An arginine, its long, positively charged side chain rooted in a strand, was the most distinctive residue of the site. The target was a bacterial class I SAM-dependent methyltransferase, and the binder was a nanobody. All structures and outcomes here came from computation, and none from experiment.

Target sequence: MNYYQNFNSTILDLVEESAVNFCEFGCGAGSLAQAVKKKIPHARYTGVDIAAEPLAQARHVLDNSILLNLDACPRWDENPQLLASRPSEGFDCIVFGDVLEHLYEPEKSVDQAAHWLRPGGCLIASVPNVQHW

Starting nanobody: QVQLVESGGALVQPGGSLRLSCAASGFTVSLFNMRWYRQAPGKEREWVAGMANFDGSTSYEDSVKGRFTISRDDARNTVYLQMNSLKPEDTAVYYCNVALNEDYWGQGTQVTVSS

Here is the predicted structure of the unmutated complex.
């Protein structure tokens, strides 16, 4: 089982079946979104990535797709696509998929994610396991 | 306040054409994925067509491909569904949809294809 399959499986184990609203930063081509929707067909999934080509591949699985460089967005409430995608009570789950290590100030994104989660919501972040290379 | 208002539904003969409009307010249509759905009597609502926000690419359900075209007019904040070569099985209520903080739907517009 490769790293991304383990990461997706771990997230799926943490997510309650009642969860509806998801946001993933660094969503790529949407492999996690696809796995989440197989388990939770009613899920609404917002995907954010800096790369347009993976987002284009993910458009059929994402309810909202946002082309965004997080380093250029110091305040999420000033981005109209993020703000319009935010549920009134906040997201049930926010995921940072191997994106925090590439940010200049990752703690600011984590702080905003904490404020954008609904009470009892889940914040998940991954870093690559670079064993042997 | 988010609102979607569909219009343009009518009674039309097989082989005819219609253009549906979805006037949107409370958000900018070019920033979000816009979709058309339809629901025939006694059936579940089914996806018909979609337009992706970031590149404007379009996709269609197989039975309408080549006959239906989704488009948008950003200046009027309006999405369209051009329906050509209409068949009796296209008879349904047609709905416009956007997923923002929640799913928003219009009230629908009736399309009836009958001789």
């Amino acid at each position: 089982m490769n790293y991304y399959q383990n990461f997706n499986s771990t997230i799926l184990d943490l997510v309650e079946e009642s969860a509806v609203n998801f946001c993933e930063f660094g969503c790529g081509a949407g492999s996690l979104a696809q796995a989440v929707k197989k388990k939770i067909p009613h899920a609404r999934y917002t995907g954010v990535d800096i790369a347009a080509e993976p987002l284009a591949q993910a458009r059929h699985v994402l309810d909202n797709s946002i082309l965004l460089n997080l380093d250029a967005c110091p305040r999420w409430d000033e981005n109209p696509q993020l703000l319009a995608s935010r549920p009134s009570e906040g997201f049930d789950c926010i995921v940072f998929g191997d994106v925090l290590e590439h940010l200049y100030e990752p703690e600011k994104s984590v702080d905003q994610a904490a404020h954008w989660l609904r009470p009892g919501g889940c914040l998940i972040a991954s870093v690559p396991n670079v064993q042997h290379w | 306040q988010v609102q979607l208002v569909e219009s343009g539904g009518a009674l039309v003969q097989p082989g005819g054409s219609l253009r549906l409009s979805c006037a949107a307010s409370g958000f900018t249509v070019s920033l979000f994925n816009m979709r058309w759905y339809r629901q025939a009597p006694g059936k579940e609502r089914e996806w018909v067509a979609g337009m992706a926000n970031f590149d404007g690419s379009t996709s269609y359900e197989d039975s309408v491909k080549g006959r239906f075209t989704i488009s948008r007019d950003d200046a009027r904040n309006t999405v369209y569904l051009q329906m050509n070569s209409l068949k009796p099985e296209d008879t349904a209520v047609y709905y416009c949809n956007v997923a923002l903080n929640e799913d928003y739907w219009g009230q629908g517009t009736q399309v009836t294809v009958s001789s």

Residues were numbered sequentially along each chain, not by an antibody scheme.

The first design changed A to Y at position 99, in the binder's CDR3 loop. The alanine had no assignable contacts, because the starting nanobody could not be placed reliably. The mutation was predicted to stabilize the complex and was kept. Y99 hydrogen-bonded to target N21 and lay against R44, D63 and N64, so its broad ring probably helped the loop settle.

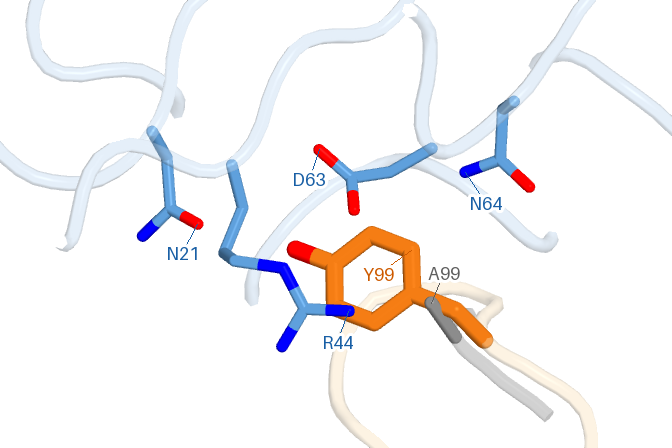
A to Y at position 99, with the old side chain gray, the new one orange, and target N21, R44, D63 and N64 blue. In every panel, a dashed line is a polar contact in that particular model; the text follows the consensus of the predictions, so the two can differ.

Next came Y to D at position 99 and N to V at position 101, replacing that ring and an asparagine whose backbone bonded to the backbone of target A84. The calculation strongly disfavored the pair. No reliable placement remained, perhaps because aspartate brought negative charge near target D63, although the valine could also have been responsible.

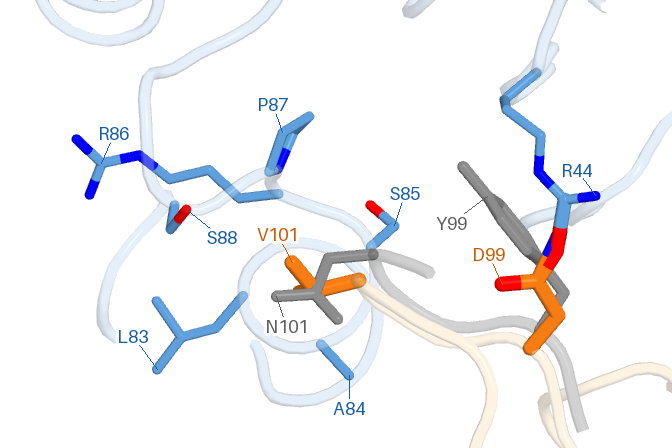
Y to D at position 99 and N to V at position 101, with target R44 and A84.

In CDR2, A to W at position 52 was combined with S to D at position 59. The alanine had grazed target R59, and the serine had no lasting partner. These mutations were expected to help, and both joined Y99 in the best design so far. W52 rested against target R59, while binder D59 brushed target H60. Aromatic rings pair well with arginine, a plausible source of the gain, though neither mutation was tested alone.

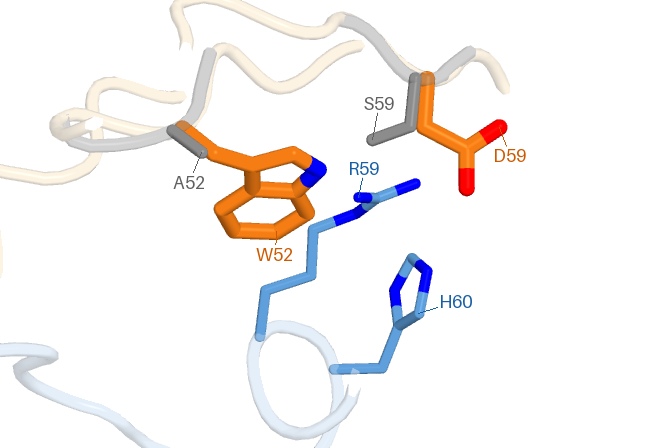
A to W at position 52 and S to D at position 59, with target R59 and H60.

A CDR3 design made Y to A at position 99, L to R at position 100 and D to N at position 103. Y99 had covered target R44, D63 and N64, L100 had touched target A84 and bonded through its backbone to N64, and D103 had formed a salt bridge with target R44. Binding was predicted to diminish sharply. R100 preserved the leucine's contacts and A99 still met target D63 and N64, but N103 scarcely reached R44. Losing the charge pair probably contributed.

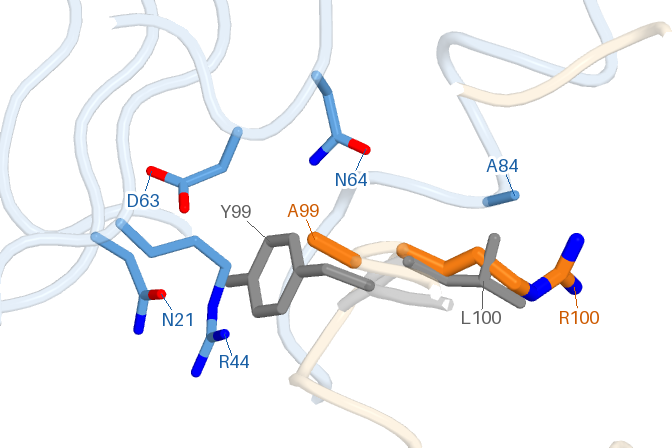
Y to A at position 99 and L to R at position 100, with target R44, D63, N64 and A84.

Another design combined F to W at position 32, D to H at position 59 and N to T at position 101. F32, in CDR1, had leaned on target Q81 and A84, D59 had brushed target H60, and N101 had made the backbone bond to target A84. The set was predicted to be very damaging. The nanobody lost its defined position, possibly because tryptophan crowded the helix, but the three effects could not be separated.

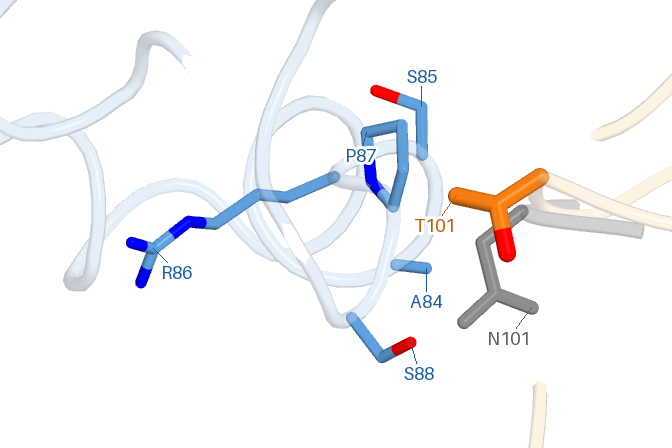
N to T at position 101, overlaid on the earlier design's pose, with target A84 to S88.

F to M at position 32, D to Y at position 59 and Y to N at position 99 followed. The old residues had met the target at Q81 and A84, at H60, and around D63, respectively. This combination was expected to hurt greatly. No dependable complex emerged, and removing aromatic packing from two loops at once may have been the cause.

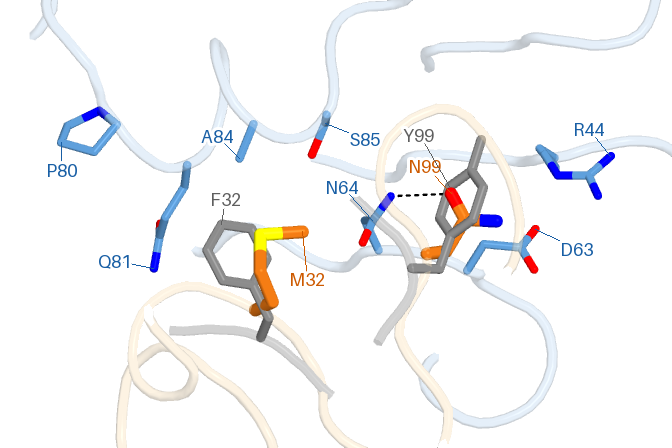
F to M at position 32 and Y to N at position 99, with target R44, D63, N64, Q81 and A84.

In CDR1, L to P at position 31 replaced a leucine that lay against target P80 and Q81. The calculation disfavored it. Proline retained the packing and backbone hydrogen bond with Q81 but lost P80, suggesting that its compact ring lacked the necessary reach.

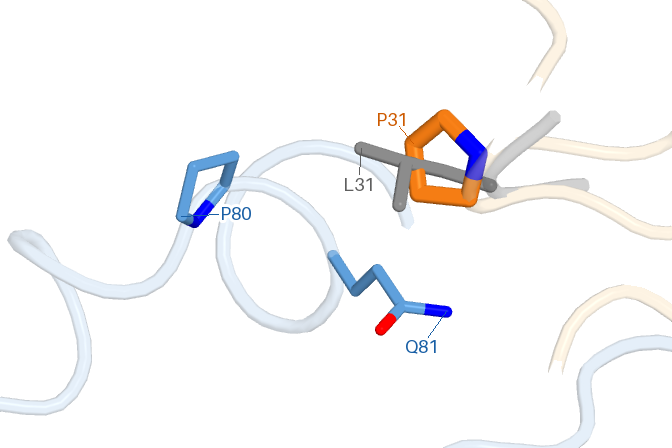
L to P at position 31, with target P80 and Q81.

F to G at position 54 removed a CDR2 ring that had rested on target L55 and A56. The mutation was predicted to be tolerated, with little change, and was not adopted. Glycine made no persistent contact, so the ring's packing apparently contributed little at this stage.

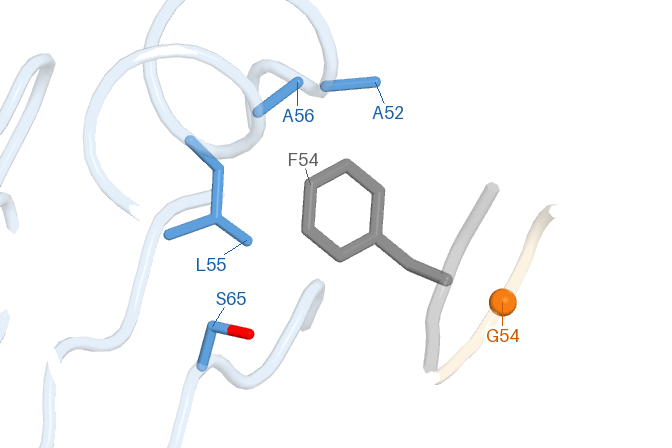
F to G at position 54, with target A52, L55, A56 and S65.

N to E at position 101 altered the residue whose backbone paired with target A84. It was predicted to diminish binding. The glutamate kept that bond and added contact with target P87, so the contacts did not explain the loss.

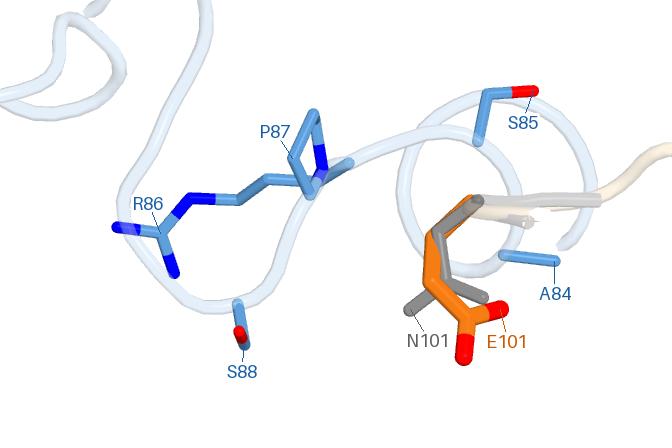
N to E at position 101, with target A84 to S88.

The next design made W to I at position 52, Y to L at position 99 and D to K at position 103. W52 had covered target R59, Y99 had covered target R44, D63 and N64, and D103 had paired with R44. A large destabilization of the complex was predicted. I52 touched target A56 and R59, and L99 kept R44 and D63, but K103 put a positive charge beside target R44. Repulsion in place of a salt bridge was a likely contributor.

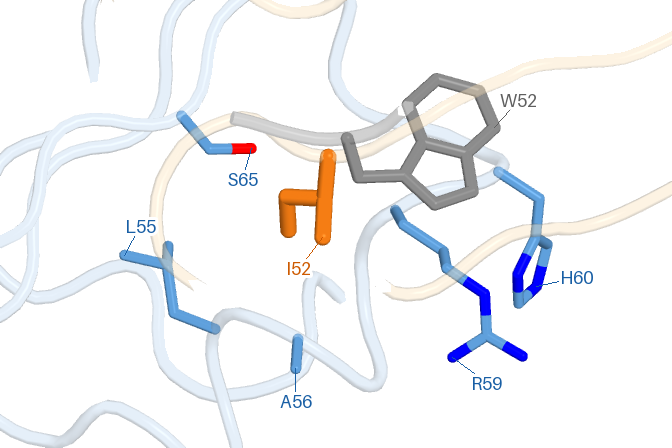
W to I at position 52, with target A56, R59 and H60.

D to I at position 55 replaced a CDR2 aspartate that only skimmed target A56. Predicted to boost binding, it became part of the best design so far. Isoleucine packed against A56, while binder D59 gained a salt bridge with target R59 and closer contact with H60. A nonpolar side chain probably suited alanine's methyl group better than a carboxylate did.

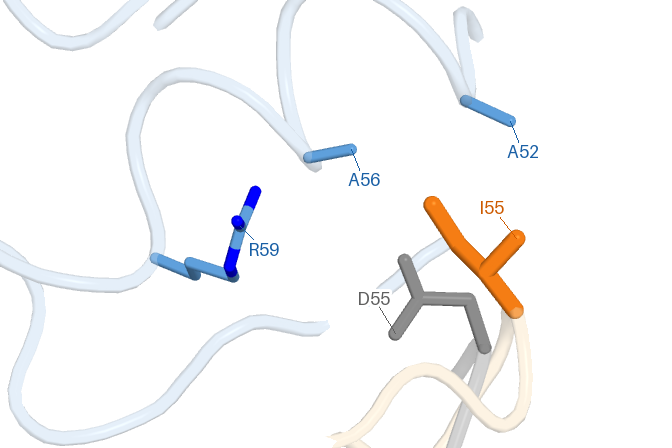
D to I at position 55, with target A52, A56 and R59.

On that background came W to S at position 52, D to S at position 59 and L to I at position 100. Binder W52 and D59 had both engaged target R59, and L100 had met target N64 and A84. The calculation weighed heavily against this design. It could not be placed with confidence, plausibly because the arginine lost its aromatic and acidic partners together.

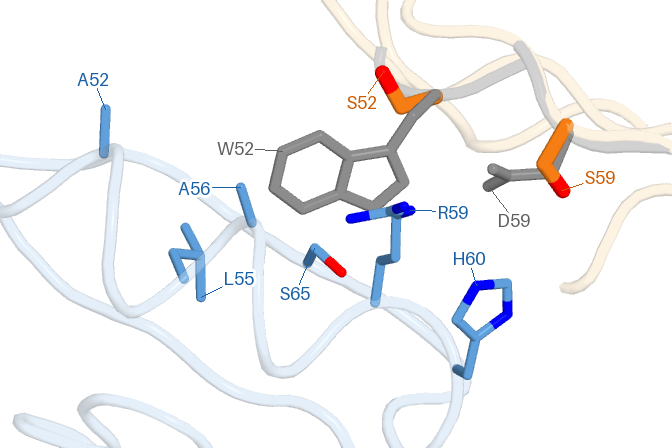
W to S at position 52 and D to S at position 59, overlaid on the earlier design's pose, with target A56, R59 and H60.

T to Q at position 58, in CDR2, was then paired with Y to A at position 99. The threonine had no regular partner, whereas the tyrosine lay across target R44, D63 and N64. The pair was expected to hurt. Q58 likewise found no partner, and A99 touched target D63 and bonded through its backbone to N64. Despite new bonds from binder R35 to the target backbone, lost packing on target R44, and between binder L31 and target Q81, may have tipped the balance.

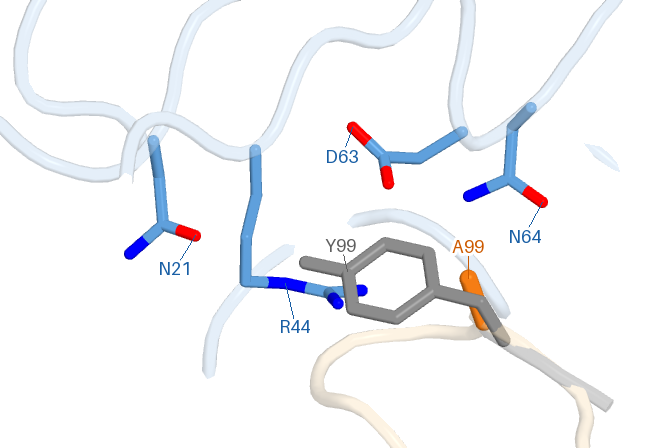
Y to A at position 99, with target N21, R44, D63 and N64.

A CDR2 design combined N to H at position 53, F to I at position 54 and D to S at position 59. N53 had bonded to the backbone of target S65, F54 by now touched target A52, L55, A56, S65 and L67, and D59 held target R59 and H60. The mutations were predicted to be damaging. H53 kept its bond and added one to target Q81, but I54 lost target A52 and A56, and S59 disengaged. The missing salt bridge and reduced packing probably outweighed the new bond.

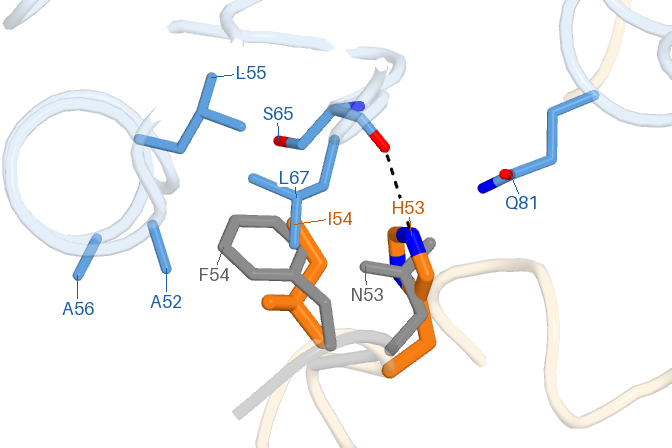
N to H at position 53 and F to I at position 54, with target L55, S65, L67 and Q81.

T to Q at position 58 and Y to A at position 99 returned, now with L to M at position 100. As before, T58 had no partner, Y99 covered target R44, D63 and N64, and L100 met target N64 and A84. The calculation favored this design, and all three mutations were carried forward. A99 made only glancing contacts, while M100 kept the leucine's contacts and added a backbone hydrogen bond to target R44. Binder N33 and R35 also gained bonds to the target backbone, although N53 lost its own. Since the other two mutations had been disfavored without it, methionine made the difference in this setting, perhaps because its flexible, unbranched chain let the loop reseat.

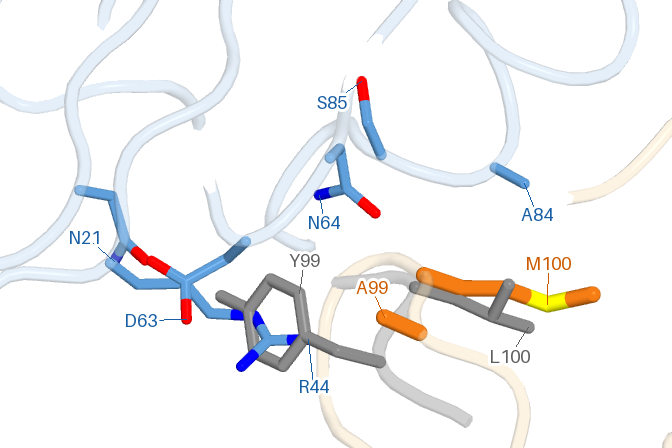
Y to A at position 99 and L to M at position 100, with target R44, D63, N64 and A84.

N to L at position 33 replaced the CDR1 asparagine now bonded to the backbone of target S65. This was predicted to destabilize the complex severely. Leucine only grazed target D63 and S65, and binder F32, W52 and I55 each lost some packing. Similar in size but unable to form side-chain hydrogen bonds, it probably removed an anchor that aligned both loops.

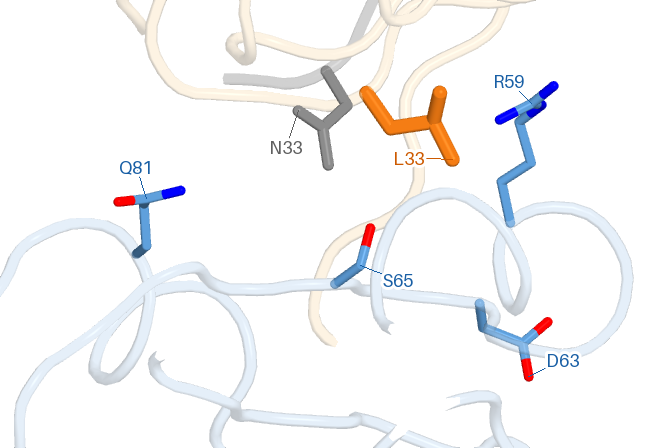
N to L at position 33, with target R59, D63, S65 and Q81.

The best design overall carried W52, I55, Q58, D59 and M100, with position 99 back at its original alanine. It had a confidently modelled interface and was predicted to bind far better than the start.

Final nanobody: QVQLVESGGALVQPGGSLRLSCAASGFTVSLFNMRWYRQAPGKEREWVAGMWNFIGSQDYEDSVKGRFTISRDDARNTVYLQMNSLKPEDTAVYYCNVAMNEDYWGQGTQVTVSS

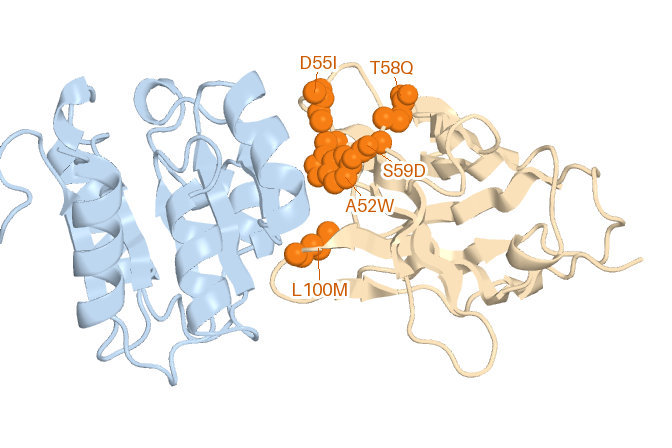
The final complex, with the target pale blue, the binder pale orange, and side chains that differ from the start as orange spheres.

Taken together, the predictions favored a binder that engaged two target arginines. Target R44 took an acid at binder position 103 and backbone hydrogen bonds from positions 100 to 102, while target R59 and H60 took an aromatic ring at 52 and an acid at 59. Nonpolar side chains were favored against the helices, with binder L31 and F32 near target P80 and binder I55 on target A56. Binder position 33 called for a polar amide able to bond to the target backbone, and CDR3 fared best with either tyrosine at 99 or alanine there beside methionine at 100. The predictions argued against proline at 31, leucine at 33 and glutamate at 101 and, on the evidence of combined mutations only, against removing either acid or placing a positive charge beside target R44.